Scientist: An arginine stands out at this site, a charged residue on a largely hydrophobic helix of the target, a bacterial cyclic nucleotide-binding domain-containing protein.

The target sequence is: MRKVLYILGQLDDMDVDWMARHGRRRMVAPGDLLVRQGEPSPHLFIVLDGRMEVTVKGIGAVASLGAGEIIGELSFVDSAPPSASVAAATAGAVLMLEKQLLARELARDTGFAMRFYRAIALFLADRLRSTVRRMGYGEGAALDENEVQGDELDEGLLDTVSLAGDRFDRLLKTLSQAA

The starting 65-residue minibinder is: GKKDDDDDSDDDESMRKLFAFVDKEVKKLLKIVDGNNNSEVIIAIVKVLKKLYHFLLEIIAKMQQ

Here is the predicted structure of the unmutated complex.
């Protein structure tokens, strides 16, 4: 359970509360498409439960997303069409946010904007490194074991994961009360 | 096992060099993000990371042709 909740770990409690109050919970079934590569979407999503699969045309599956991870953040940053498709791999739930509403709030609250874009930078960096690792090591079942063994495990990382878990629990609690 | 692995080792070395380069550049960018409180700088870095990710995906797609 390493870095799956990095975005929520960078946000403040008030940021998470805002997202919970202005988003909608949506249930998903296996195979449900959330984002289609190349097609603009007005929504950004946070995974609440289940697993989502990221696929790229010409490559295949490049990532798996779990609870607390975000979908649609890259096309939000520069308004470009999505570079990947995202579909539910299992039954689960997502929080659905309107991009326009989020953009207005980030323009109004510069602290929220700083925390949000810092979180995107961290998650994008992690995805970049994971993608290069997969391609650099080819048939990497054994490499996955060795790669996890890095001695560079940071104590600050453990604190960040703990804070992200607390923020995710807060998000779920707020959504439960708003329902 | 249905593959020979005596293929071109220059491609493997090129991928290792690319991985090492990407890892170093990403770490440099993250240090700037961590030490910066200006959202415009952070947004610019996110855009650089996105361009690097798109470049990497293009390389991967070509290698799988």
């Amino acid at each position: 359970m390493r870095k799956v909740l990095y975005i929520l770990g960078q946000l403040d409690d008030m940021d998470v509360d805002w997202m919970a109050r202005h988003g909608r919970r949506r249930m998903v079934a296996p195979g449900d498409l959330l984002v289609r590569q190349g097609e603009p979407s007005p929504h950004l999503f946070i995974v609440l439960d289940g697993r989502m699969e990221v696929t790229v045309k010409g490559i295949g599956a490049v990532a798996s997303l779990g609870a607390g991870e975000i979908i649609g953040e890259l096309s939000f940053v520069d308004s470009a069409p999505p570079s990947a498709s995202v579909a539910a791999a299992t039954a689960g739930a997502v929080l659905m946010l309107e991009k326009q509403l989020l953009a207005r709030e980030l323009a109004r609250d510069t602290g929220f904007a700083m925390r949000f874009y810092r979180a995107i930078a961290l998650f994008l960096a992690d995805r970049l490194r994971s993608t290069v690792r997969r391609m650099g090591y080819g048939e990497g079942a054994a490499l996955d074991e060795n790669e996890v063994q890095g001695d560079e495990l940071d104590e600050g990382l453990l604190d960040t994961v703990s804070l992200a878990g607390d923020r995710f629990d807060r998000l779920l609690k707020t959504l439960s009360q708003a329902a | 096992g249905k593959k020979d692995d005596d293929d071109d080792s220059d491609d493997d070395e090129s991928m290792r060099k690319l991985f090492a380069f990407v890892d170093k550049e990403v770490k440099k960018l993250l240090k700037i993000v961590d030490g910066n409180n200006n959202s415009e700088v952070i947004i610019a870095i996110v855009k650089v990371l996105k361009k690097l990710y798109h470049f990497l995906l293009e390389i991967i797609a070509k290698m799988q042709q």

Colleague: That arginine is the target's R118, and it hydrogen-bonds to the binder's backbone. Both binder helices lie against the target helix that carries it. Every structure and outcome here is computed, and none is measured.

Scientist: We compare each variant with the parent sequence, the best design so far. What do the binder edits D23A, K50A and H54I do?

Colleague: They are predicted to be tolerated, with affinity about level. In helix 1, position 23 loses its salt bridge to target R129. In helix 2, position 50 gives up its bonds to target D78 and the L74 backbone, and position 54 leaves S83. The parent sequence stays.

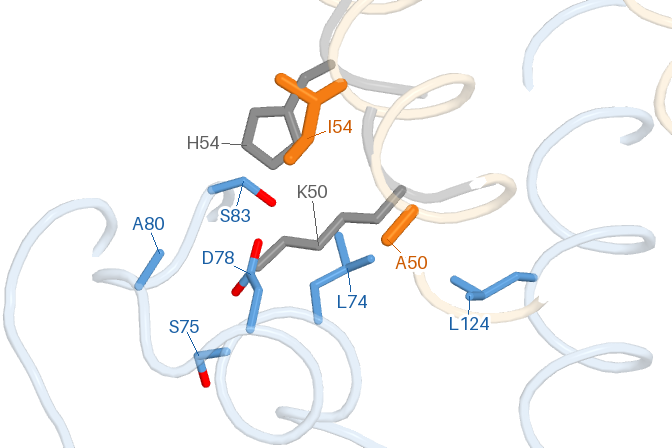
K50A and H54I near target L74, D78 and S83, with old side chains gray, new ones orange and target residues blue. These views use one predicted model apiece and draw its polar contacts as dashes; the text goes by what most predictions agree on, which may be fewer bonds.

Scientist: And L49F, in helix 2?

Colleague: Predicted affinity is essentially unchanged. The ring keeps leucine's contacts with target A121, L124 and L128 and adds A125. This hydrophobic patch seems to have room for it without rewarding it, so L49 remains.

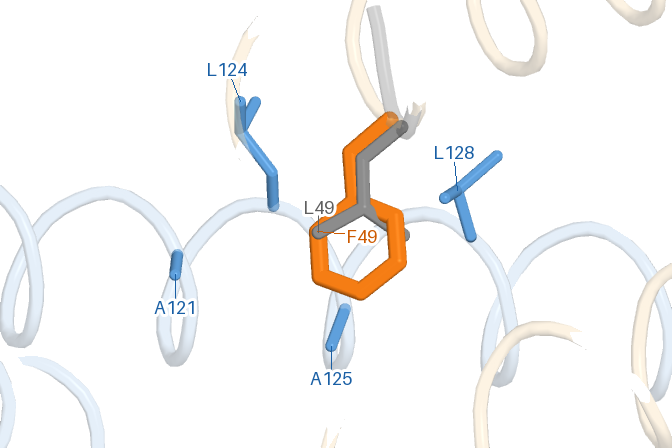
L49F beside target A121, L124, A125 and L128.

Scientist: What about D23N, N36H and K47P?

Colleague: Predicted affinity decreases sharply, and no reliable complex emerges. In the parent sequence, D23 pairs with target R129, the backbone of loop residue N36 bonds to R118, and K47 rests against V77. Proline inside helix 2 is a plausible culprit, but no edit is isolated.

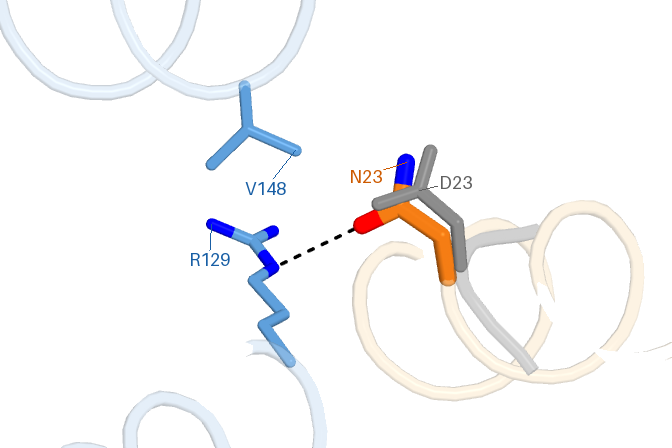
D23N with target R129 and V148.

Scientist: Suppose we make L30V and Y53I.

Colleague: That pair is predicted to be severely damaging, leaving the binder's placement uncertain. L30 in helix 1 had covered target L122 and A125, while Y53 in helix 2 had spanned L74, L124, R127, L128 and T131. Both replacements are smaller and beta-branched, which may disturb the fit of the helices.

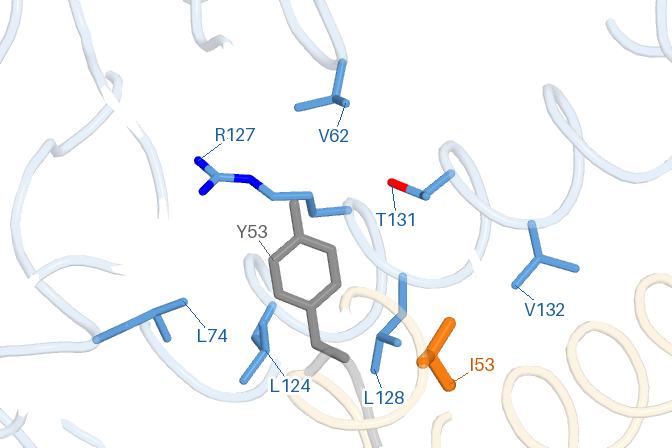
Y53I overlaid on the parent sequence's pose, near target L74, L124, R127, L128 and T131.

Scientist: How does K50A fare alone?

Colleague: It is predicted to be advantageous, and the variant becomes the parent sequence. Alanine only grazes target L74 and D78, where lysine made polar bonds, but binder H54 now hydrogen-bonds to D78 and V46 reaches Y117. Removing the long side chain may let helix 2 settle. This also suggests that D23A, H54I or both cancelled the benefit earlier.

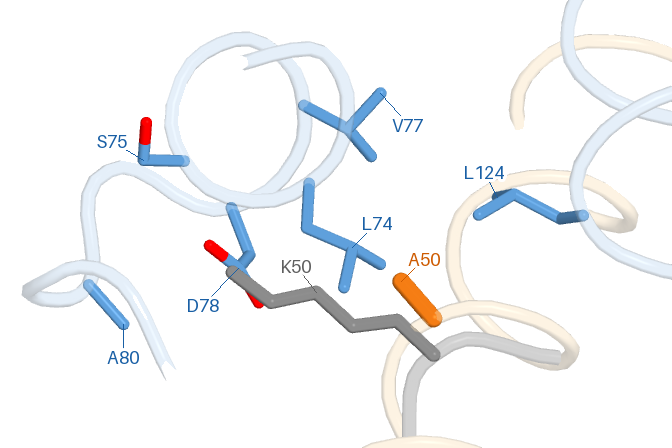
K50A near target L74, V77, D78 and L124.

Scientist: What follows from F21Y, V26T and V33L, all in helix 1?

Colleague: Predicted affinity increases, and all three carry forward. L33 keeps target R118 and A121, adds L122 as binder L30 lets go of it, and restores a backbone hydrogen bond to R118. T26 meets A125, L128 and R129 as valine did, and position 21 stays off the interface. Leucine's longer reach could explain the gain, though the edits share the credit.

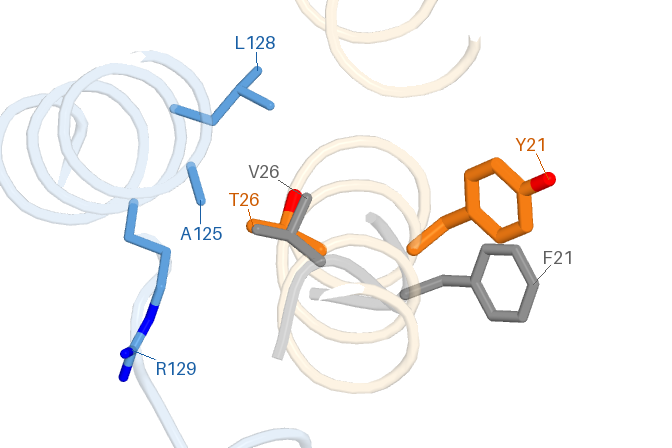
V26T and F21Y with target A125, L128 and R129.

Scientist: Take A20L, V46I and M63R.

Colleague: This variant is predicted to be damaging and is dropped. L20 in helix 1 gains target Y137. In helix 2, I46 keeps valine's partners and R63 trades side-chain contact with M135 for a bond to its backbone. However, binder F19 loses target V132, N37 loses M114 and Y53 loses L74, so the added bulk may shift the binder.

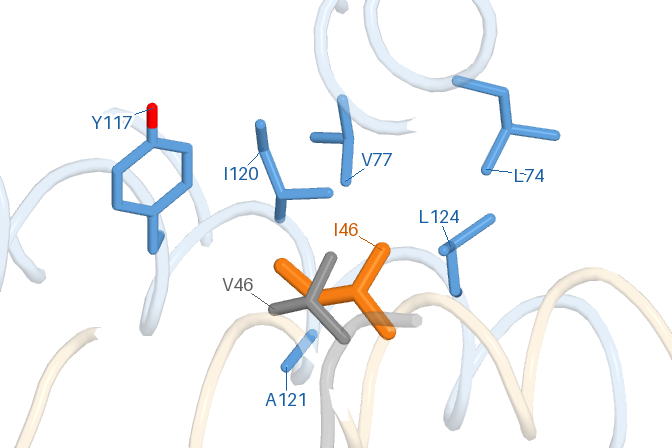
V46I among target V77, Y117, I120 and A121.

Scientist: How about L30F, with N36K and N37Y in the loop?

Colleague: There is a large decrease in predicted affinity, and no dependable arrangement to inspect. L30 had sat against target A125, with N36 and N37 both bonded to R118. A ring might crowd A125, lysine might repel R118, or tyrosine might disrupt the loop. We keep none of them.

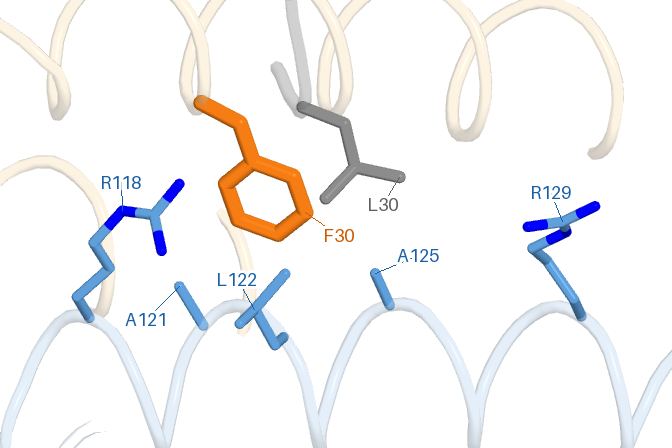
L30F near target A121, L122 and A125.

Scientist: And L30T, K47M and L56I?

Colleague: These are predicted to be strongly damaging. T30 only brushes target A125, although M47 sits more firmly on V77 than lysine did. I56, in helix 2, keeps L128 but loses T131 and V132. Every variant replacing L30 has fared badly, which suggests leucine matters there, though it never changes alone.

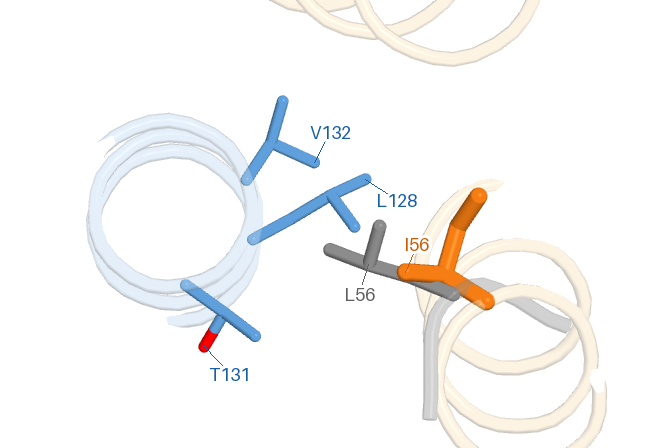
L56I beside target L128, T131 and V132.

Scientist: What happens with F19L and Q64R, toward opposite ends of the binder?

Colleague: Predicted affinity holds steady, so the parent sequence stands. L19 keeps target V132 and M135, while both it and binder R16 lose Y137. R64 lies against I59 as glutamine did. The Y137 contacts look dispensable.

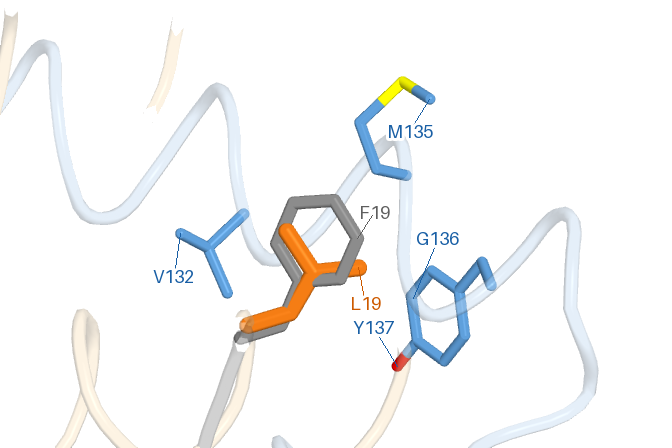
F19L near target V132, M135 and Y137.

Scientist: Consider R16M and V46S.

Colleague: They are predicted to be tolerated, without a gain worth keeping. M16 in helix 1 has weaker contact with target Y137. Serine keeps only A121, where valine also met V77, Y117 and I120. The contacts don't explain why that loss costs so little.

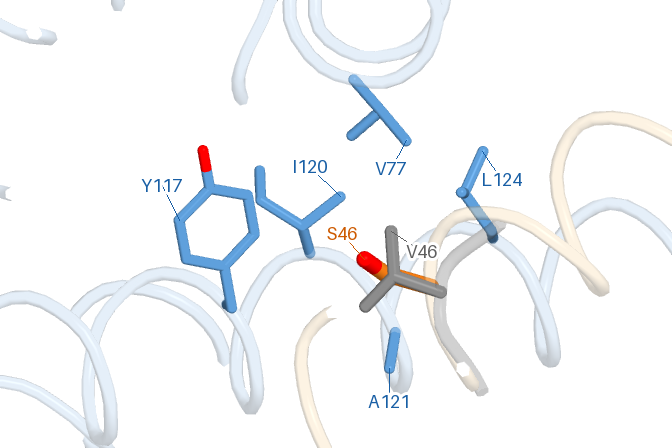
V46S among target V77, Y117, I120 and A121.

Scientist: What do N36T and Y53S do?

Colleague: Together they are predicted to be advantageous, giving a new parent sequence. T36 preserves the backbone bond to target R118. S53 keeps L74 but gives up tyrosine's contacts with R127 and L128. Less bulk may ease the fit, or threonine may suit the loop. Either way, the ring is not essential here.

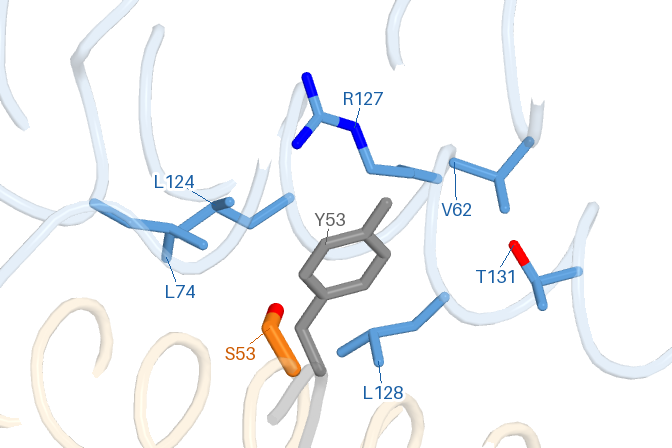
Y53S near target L74, R127 and L128.

Scientist: And the combination S14E, M15F and S39L?

Colleague: Predicted affinity increases, and all three join the parent sequence. At the start of helix 2, serine only skimmed target T110, whereas leucine lies against A113 and M114. Covering that nonpolar surface is a likely contributor. Positions 14 and 15 make no lasting target contact, but could act through helix 1.

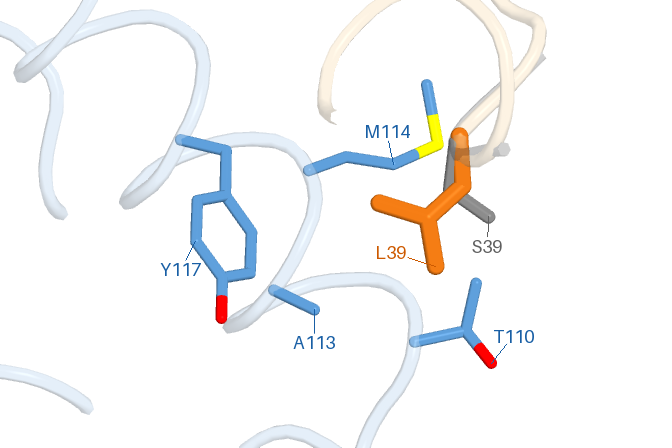
S39L with target T110, A113 and M114.

Scientist: What of A20R and V46D?

Colleague: The pair is predicted to be tolerated, and the parent sequence is unchanged. R20 loses alanine's faint contact with target Y137. D46 keeps V77, Y117 and A121, adds I120 and hydrogen-bonds to the A121 backbone. That bond may offset the usual cost of placing an acid among hydrophobic residues.

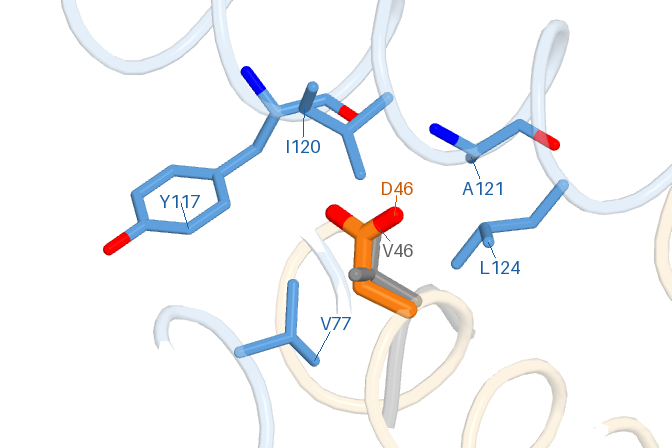
V46D among target V77, Y117, I120 and A121.

Scientist: How does L56V do by itself?

Colleague: Predicted affinity stays about the same, and L56 is retained. Valine keeps target L128 and loses T131 and V132, just as isoleucine did. Those lost contacts therefore seem unlikely to explain the earlier drop with L30T, K47M and L56I.

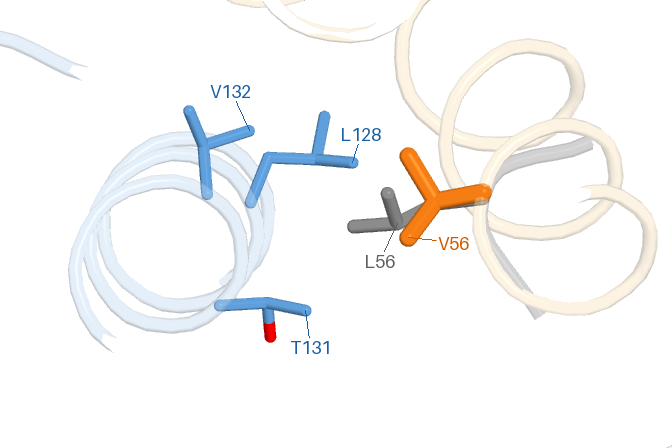
L56V beside target L128, T131 and V132.

Scientist: And K27E with Q64K?

Colleague: They are predicted to be neutral, so neither is kept. In helix 1, E27 replaces a like-charge encounter with target R129 with a salt bridge, and K64 makes fuller contact with I59. The contacts don't explain the lack of gain, though water can weaken exposed charge pairs.

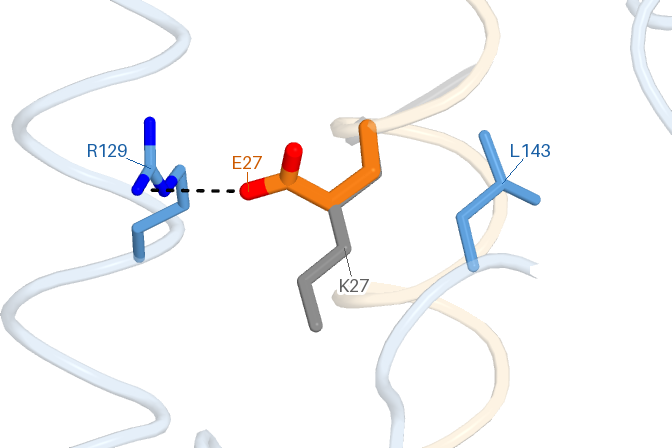
K27E near target R129 and L143, with the old binder overlaid on the new pose.

Scientist: Which design is best overall?

Colleague: The one carrying S14E, M15F, F21Y, V26T, V33L, N36T, S39L, K50A and Y53S. Its predicted affinity is far above the starting design's, and its interface is modelled with confidence.

Its sequence is: GKKDDDDDSDDDEEFRKLFAYVDKETKKLLKILDGTNNLEVIIAIVKVLAKLSHFLLEIIAKMQQ

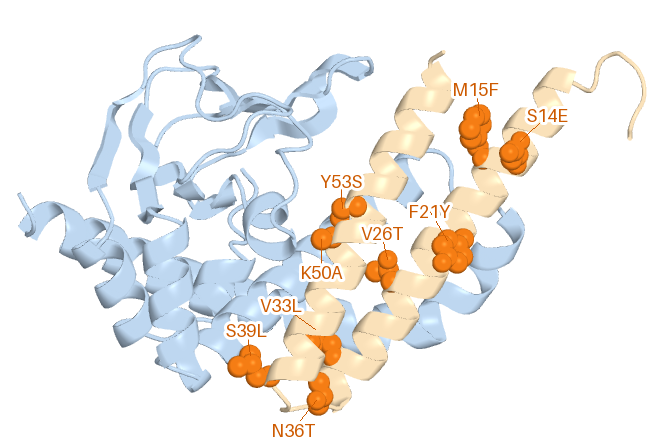
The final complex, with the target pale blue, the binder pale orange and side chains that differ from the start as orange spheres.

Scientist: So what does this target want from a binder?

Colleague: The predictions favor hydrophobic coverage of the target helix from A113 to M135. Binder L30, L33 and L39 supply leucines, supported by F19, I42, I43, L49, L52 and L56. Target R118 takes hydrogen bonds from N37 and the backbone at 33 and 36, while D23 pairs with R129 and H54 with D78.

They also favor small side chains at 50 and 53 near target L74, with the clearest evidence for alanine at 50. Position 46 accepts valine, serine or aspartate, while extra bulk at 49 or another salt bridge to R129 brings no evident benefit. On the less certain evidence of combined edits, they argue against replacing L30, putting proline in helix 2 or placing bulky residues in the loop beside R118.